Biochemist: What is the target, and where does the binder sit on it?

Structural biologist: It is an antibiotic biosynthesis monooxygenase from Cyanobacteriota. The binder, a helical miniprotein of 93 residues, lies across a site formed by target helices, a loop and an adjoining strand.

Biochemist: The target sequence is: MNDSLLTIVARIKAKPGMEDRMRQDLLGLLATTRAESGCITFDLLKDINEPTVFVLYENWKDRAALDAHFEQPYVKQVLQAYEETLAEPIEVLSLRKIEPS

And the starting binder is: SELMRLTRELIRILRSGRGSVEEIVRVGSRLRKVIEREIHAVGLQFAEAMVFMDMLIIRIKKLEAGKVPNLPEHYEMMARTAEVYLKILRRGE

Predicted complex (target, then binder):
């Protein structure tokens, strides 16, 4: 079954001049998301070479935990802000951790 | 599927340069109703689809409320978002 740990990498590029607003919007997610019972990891990263690029690195207990996250009003609020801040569609990878055999 | 058909139609209208605001609202409203039914009836298979579905729903609701963006780049961003959503839907088949 696909109820194992789910890793998400989301690449989010801000419009030039919107970097600080994007950073503030994404920072606003950290405490509330980390408090969700199904959230294992939720880290905001900045590309050291590209000032407009942010990455969310996430680990969730299962698919249901991630689904519950997207129902949260604070998440929907950030998605609405993307109309003013986002330069291009978000790139999202859904991943499984690979371990040595 | 109805989601894929409506998503393709919306992309076509957004990029045609000839679609009226009224036509975009009509197709967008139909797509939103189908998306909202799918959220409540069956879950989507992929987490990334939920991101793009929510972004599409937000824009479609603004179109329905008469808050349509005045700039061509907003229509192109919406079309690009819909293309990502369409690609994800194809993988779920």
């Amino acid at each position: 079954m696909n109820d194992s740990l789910l890793t998400i990498v989301a690449r989010i590029k801000a419009k030039p001049g919107m970097e600080d607003r994007m950073r503030q919007d994404l920072l606003g997610l950290l405490a509330t998301t980390r408090a969700e019972s199904g959230c294992i990891t939720f880290d905001l990263l900045k590309d050291i070479n590209e000032p407009t690029v942010f990455v969310l690195y996430e680990n969730w207990k299962d698919r249901a935990a991630l689904d519950a996250h997207f129902e949260q009003p604070y998440v929907k609020q950030v998605l609405q802000a993307y109309e003013e801040t986002l330069a291009e569609p978000i790139e999202v990878l859904s991943l499984r951790k690979i371990e040595p055999s | 599927s109805e989601l894929m058909r409506l998503t393709r139609e919306l992309i076509r209208i957004l990029r045609s340069g000839r679609g009226s605001v009224e036509e975009i609202v009509r197709v967008g409203s139909r797509l939103r109703k189908v998306i909202e039914r799918e959220i409540h009836a069956v879950g989507l298979q992929f987490a990334e689809a939920m991101v793009f579905m929510d972004m599409l729903i937000i824009r479609i609701k603004k179109l329905e409320a008469g808050k349509v963006p005045n700039l061509p780049e907003h229509y192109e961003m919406m079309a690009r978002t819909a293309e990502v959503y369409l690609k994800i839907l194809r993988r779920g088949e």

Structural biologist: All structures and binding effects here are model predictions, not experimental findings.

Biochemist: Each round is compared with the parent sequence, the best design so far. What happens with binder Q45→A?

Structural biologist: Q45, in helix 2, makes a backbone hydrogen bond to target R63. The substitution is predicted to impair binding. The variant cannot be placed reliably on the target, and alanine keeps the same backbone groups, so the cause is unclear.

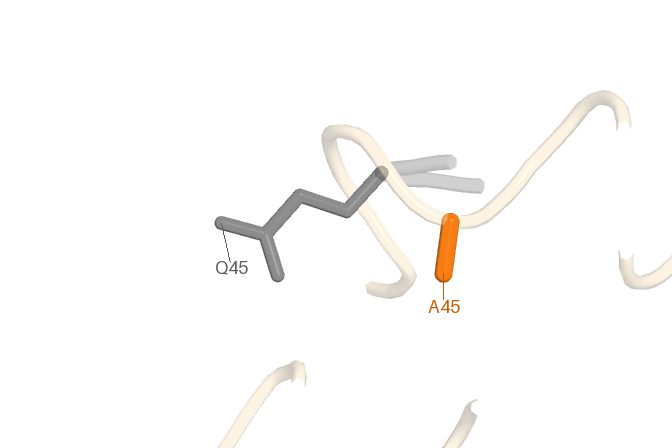
Binder Q45→A laid onto the parent's pose, with the old side chain gray and the new one orange; target residues, blue in other close-ups, are too distant to appear. Here and below, any dashes link polar atoms that lie close in one sampled model; the discussion ignores those that don't recur across predictions.

Biochemist: And binder E48→V?

Structural biologist: E48, in helix 3, rests against target V92 and hydrogen-bonds to target S94. This variant is predicted to bind worse. Its pose is uncertain, though valine's inability to form a side-chain hydrogen bond may matter.

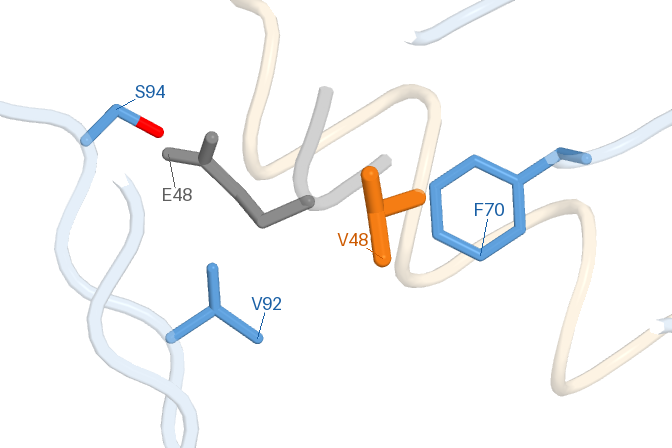
Binder E48→V, with target F70, V92 and S94.

Biochemist: What does M50→R do in the binder?

Structural biologist: M50, in helix 3, lies against target F70. Arginine is predicted to improve binding greatly, and this variant becomes the parent sequence. R50 keeps the aromatic contact and adds salt bridges to target D67 and E71. Its long hydrocarbon stem and positive tip probably suit a ring flanked by acids. That seems to outweigh two lost contacts, binder A47 with target L66 and binder D54 with target K76.

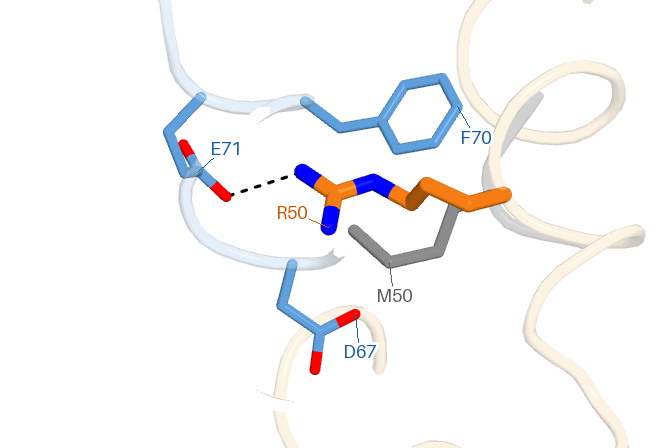
Binder M50→R, with target D67, F70 and E71.

Biochemist: How about binder F52→W?

Structural biologist: F52, in helix 3, nestles against target I90 and V92. With tryptophan, the design is predicted to bind far worse. The new ring still meets V92 and hydrogen-bonds to the backbone of I90, but packing against I90 disappears, as does the bond from binder E48 to target S94. The larger ring may disturb the fit along the strand.

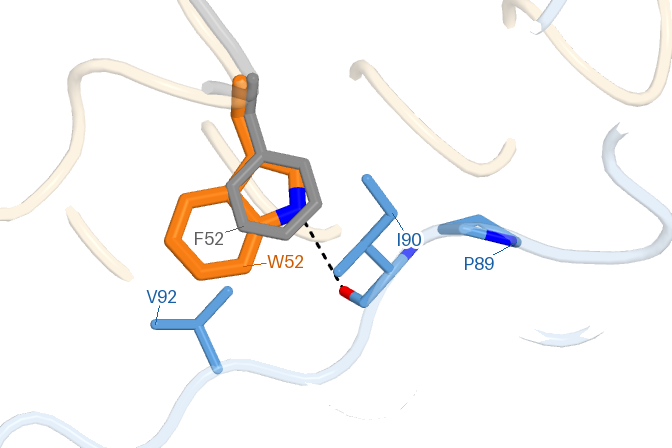
Binder F52→W, with target P89, I90 and V92.

Biochemist: Further along that helix, what about I58→Y?

Structural biologist: Binder I58 contacts target L79 and Q80. Tyrosine is predicted to impair binding severely. It lies against target Q80 and E83, leaving L79, and binder R59 loses its salt bridge to E83. A compact aliphatic group probably fits here without crowding the neighboring charge pair.

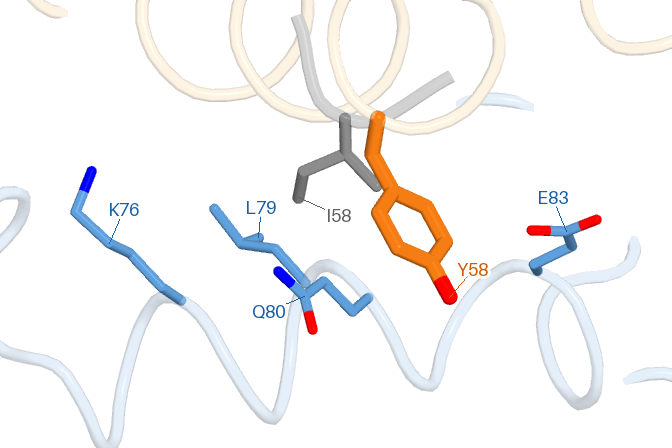
Binder I58→Y, with target K76, L79, Q80 and E83.

Biochemist: And M77→R, in binder helix 4?

Structural biologist: M77 stretches over target loop residues A87, E88 and P89. The variant is predicted to bind much worse. Arginine only grazes target E83, and although binder M55 gains target L79, other contacts go, including binder F52 with target V92. The loop seems to favor a flexible, uncharged partner at this position.

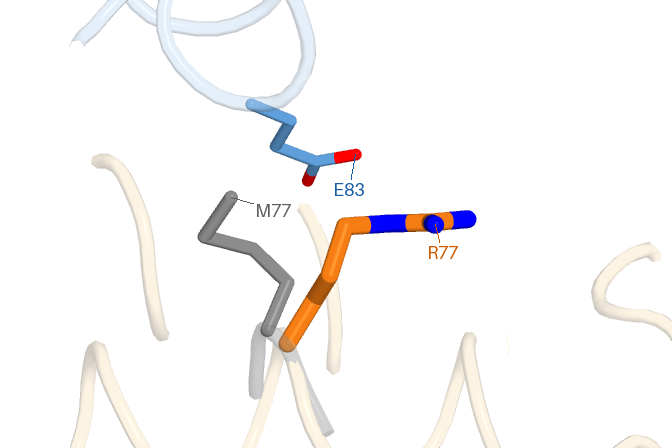
Binder M77→R near target E83, with the old binder laid onto the new pose.

Biochemist: What comes of pairing binder F46→E with R50→S?

Structural biologist: F46, in a loop, only brushes target R63, while R50 engages target D67, F70 and E71. Together the substitutions are predicted to impair binding sharply. E46 makes a backbone hydrogen bond to R63, but S50 has no lasting contact. Losing arginine's salt bridges is a plausible cause, though this round cannot separate the two changes.

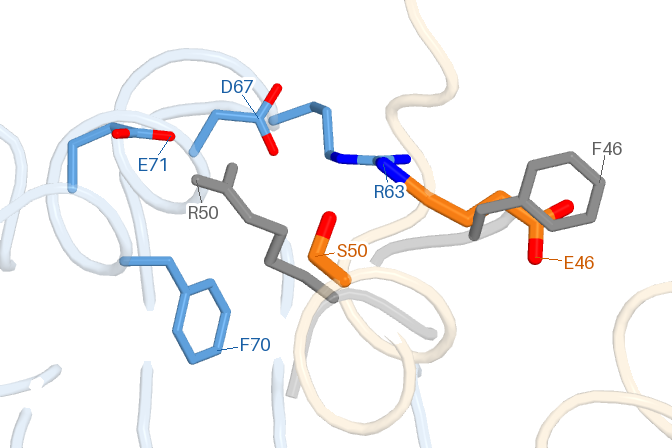
Binder R50→S and F46→E, with target R63, D67, F70 and E71.

Biochemist: And binder E48→V together with D54→E?

Structural biologist: E48 meets target V92 and S94, and D54, also in helix 3, touches target L79. The pair is predicted to bind worse. E54 keeps L79 and forms a salt bridge to target K76, while V48 keeps V92 but loses the S94 hydrogen bond. Since E48→V alone was unfavorable in the starting binder, it is the likelier cause.

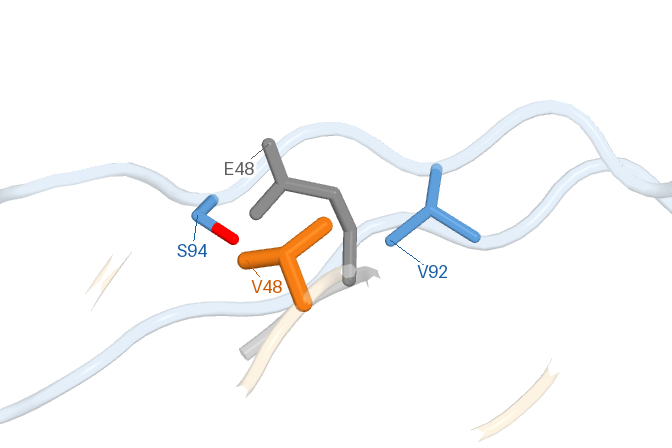
Binder E48→V, with target V92 and S94.

Biochemist: What about binder E48→R with F52→L?

Structural biologist: Both original residues touch target V92, with E48 also bonding to target S94 and F52 covering target I90. This combination is predicted to impair binding. R48 lies along target E91 and V92 and hydrogen-bonds to the I90 backbone, while L52 just skims target P89. Gains elsewhere, including a salt bridge from binder E73 to target K15, apparently do not offset the lost ring and S94 bond.

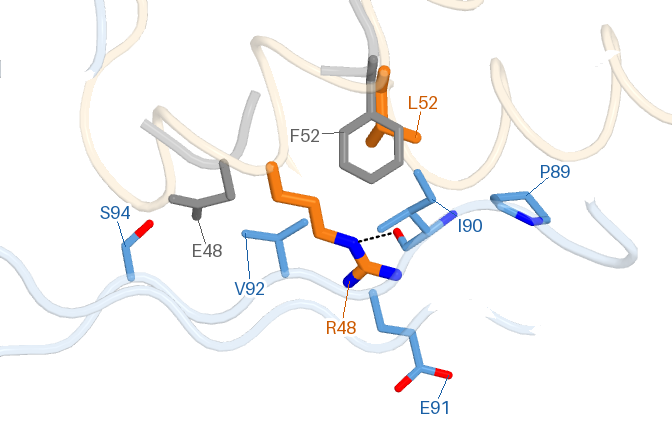
Binder E48→R and F52→L, with target P89, I90, E91, V92 and S94.

Biochemist: How does binder F52→L fare alone?

Structural biologist: It replaces the ring that sits against target I90 and V92, and the design is predicted to bind worse. Leucine makes only glancing contact with target P89 and I90. Taken with tryptophan, this suggests that phenylalanine's size and shape matter beyond simple hydrophobicity.

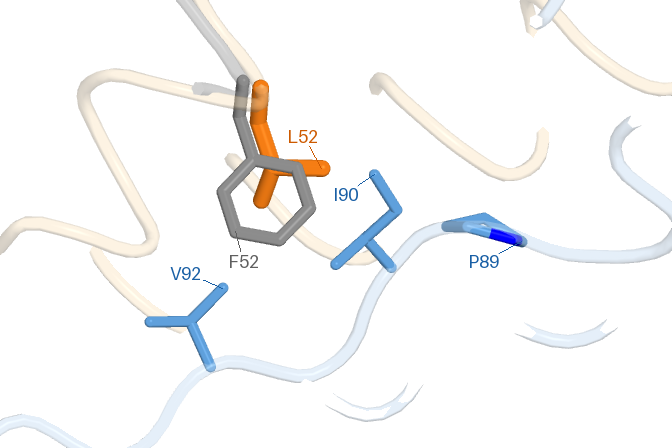
Binder F52→L, with target P89, I90 and V92.

Biochemist: What happens with binder A47→V?

Structural biologist: A47, at the start of helix 3, touches target R63. Valine is predicted to impair binding. It brushes target I8, L66, F70, V92 and S94 without settling against any, and binder L44 loses its backbone hydrogen bond to R63. A side chain that branches so near the backbone may sit awkwardly here.

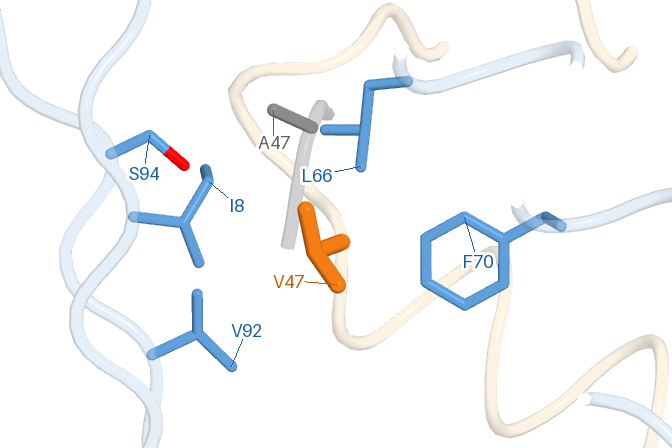
Binder A47→V with target I8, L66, F70, V92 and S94, the old binder laid onto the new pose.

Biochemist: And H40→G, in binder helix 2?

Structural biologist: H40 has only a faint contact with target E71. The variant is predicted to bind about as well, and the parent sequence stays. Glycine makes no persistent contact, while binder Q45 gains a backbone hydrogen bond to target R63. The histidine probably contributes little in this parent.

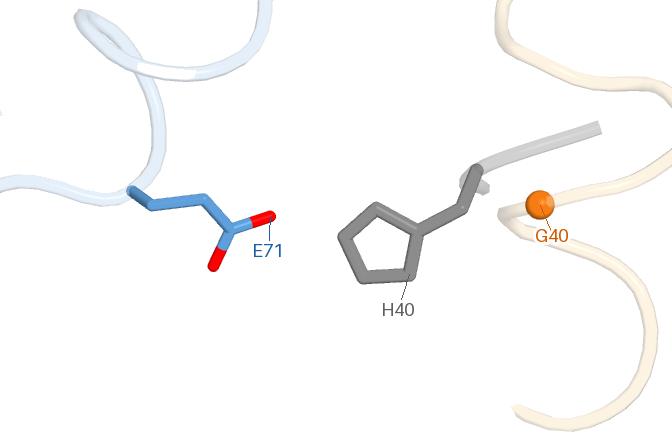
Binder H40→G, with target E71.

Biochemist: What does binder V84→F do?

Structural biologist: V84, in helix 4, sits against target P89. Phenylalanine is predicted to impair binding greatly. It hardly meets P89, and binder F52 loses its packing against target I90 and V92. The added bulk may lever the binder away from that patch.

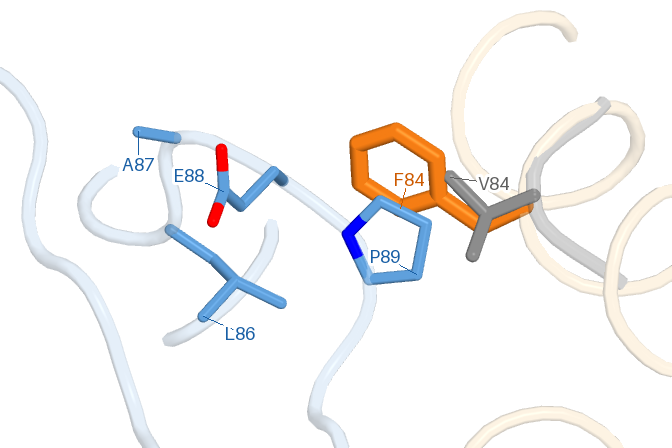
Binder V84→F with target L86, A87, E88 and P89, the old binder laid onto the new pose.

Biochemist: How about binder M55→E with K62→N?

Structural biologist: Both are in helix 3, where M55 contacts target Y82 and K62 forms a salt bridge with target E83. The pair is predicted to bind better, so both enter the parent sequence. E55 lightly touches target Y82 and L86, N62 hydrogen-bonds to E83, and binder M77 gains contact with L86. These contacts do not clearly explain the gain, and neither substitution can be credited alone.

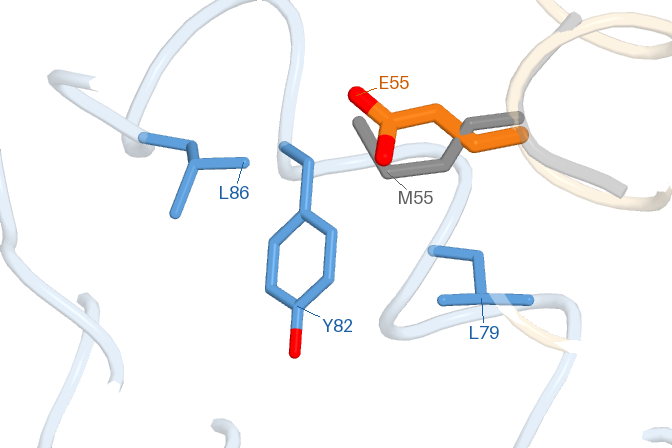
Binder M55→E, with target L79, Y82 and L86.

Biochemist: And binder A47→P?

Structural biologist: In this parent, A47 touches target R63 and L66. Proline is predicted to improve binding and is carried forward. It contacts target L6 and R63, while binder E48 adds packing and a backbone hydrogen bond to target S94, and binder H40 meets target D67. Proline is often comfortable in a helix's first turn, and its ring may fix the backbone in a way valine cannot.

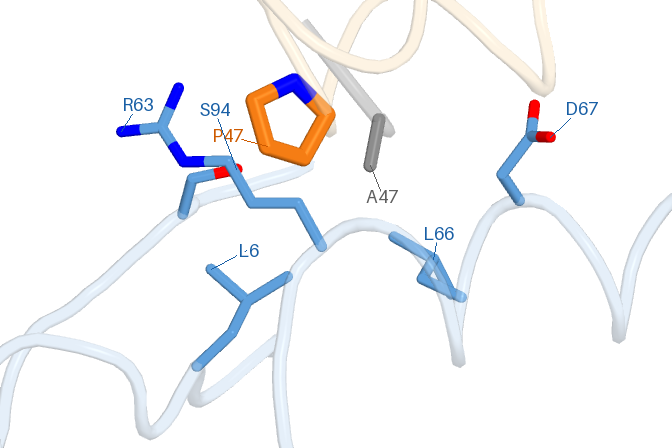
Binder A47→P, with target L6, R63, L66, D67 and S94.

Biochemist: What does F52→L do in this parent sequence?

Structural biologist: Binder F52 still rests on target I90 and V92. Here the leucine variant is predicted to bind far worse. No reliable pose emerges, so its contacts are unknown, but the outcome fits a need for the phenyl ring.

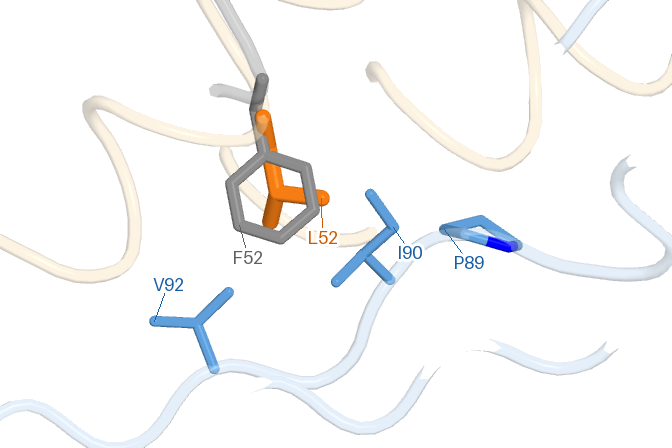
Binder F52→L, with target P89, I90 and V92.

Biochemist: And binder R50→M with N62→K?

Structural biologist: R50 pairs with target D67 and E71 and lies against F70, though close to the positive target K76. N62 hydrogen-bonds to target E83. Restoring both starting residues is predicted to impair binding severely. M50 touches D67 and F70 without salt bridges, while K62 regains its bridge to E83 and bonds to the backbone of target Q80. The earlier M50→R round points to the loss of arginine as the main cause, though lysine may contribute.

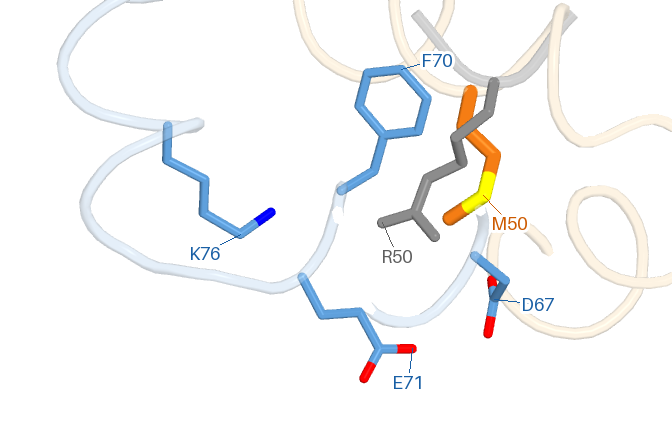
Binder R50→M, with target D67, F70, E71 and K76.

Biochemist: Which design comes out best overall?

Structural biologist: The one carrying A47→P, M50→R, M55→E and K62→N, which is predicted to bind far better than the start and has a confidently modelled interface. Its sequence is: SELMRLTRELIRILRSGRGSVEEIVRVGSRLRKVIEREIHAVGLQFPEARVFMDELIIRIKNLEAGKVPNLPEHYEMMARTAEVYLKILRRGE

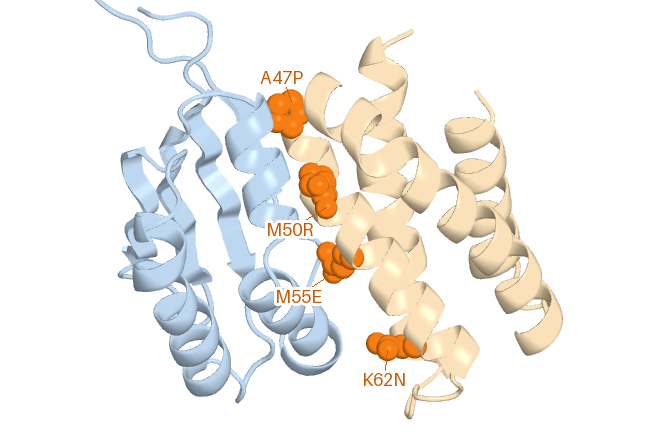
The final complex, with the target pale blue, the binder pale orange and side chains that differ from the start as orange spheres.

Biochemist: So what does this target want from a binder?

Structural biologist: The predictions favor an interface carried by binder helix 3, with nonpolar packing bordered by polar contacts. Position 50 does best as arginine, spanning target F70, D67 and E71. Position 52 favors phenylalanine against target I90 and V92, position 48 a glutamate that bonds to target S94, and position 58 a compact isoleucine against target L79. Proline suits position 47, while binder E55 and N62 are supported only as a pair.

On either side, binder M77 and V84 supply nonpolar cover for the loop around target P89, and binder L44 and Q45 make backbone hydrogen bonds to target R63. The predictions disfavor larger aromatic residues at binder positions 52, 58 and 84, leucine at 52, arginine at 77, valine at 47 or 48, alanine at 45, and giving up the salt bridges at 50.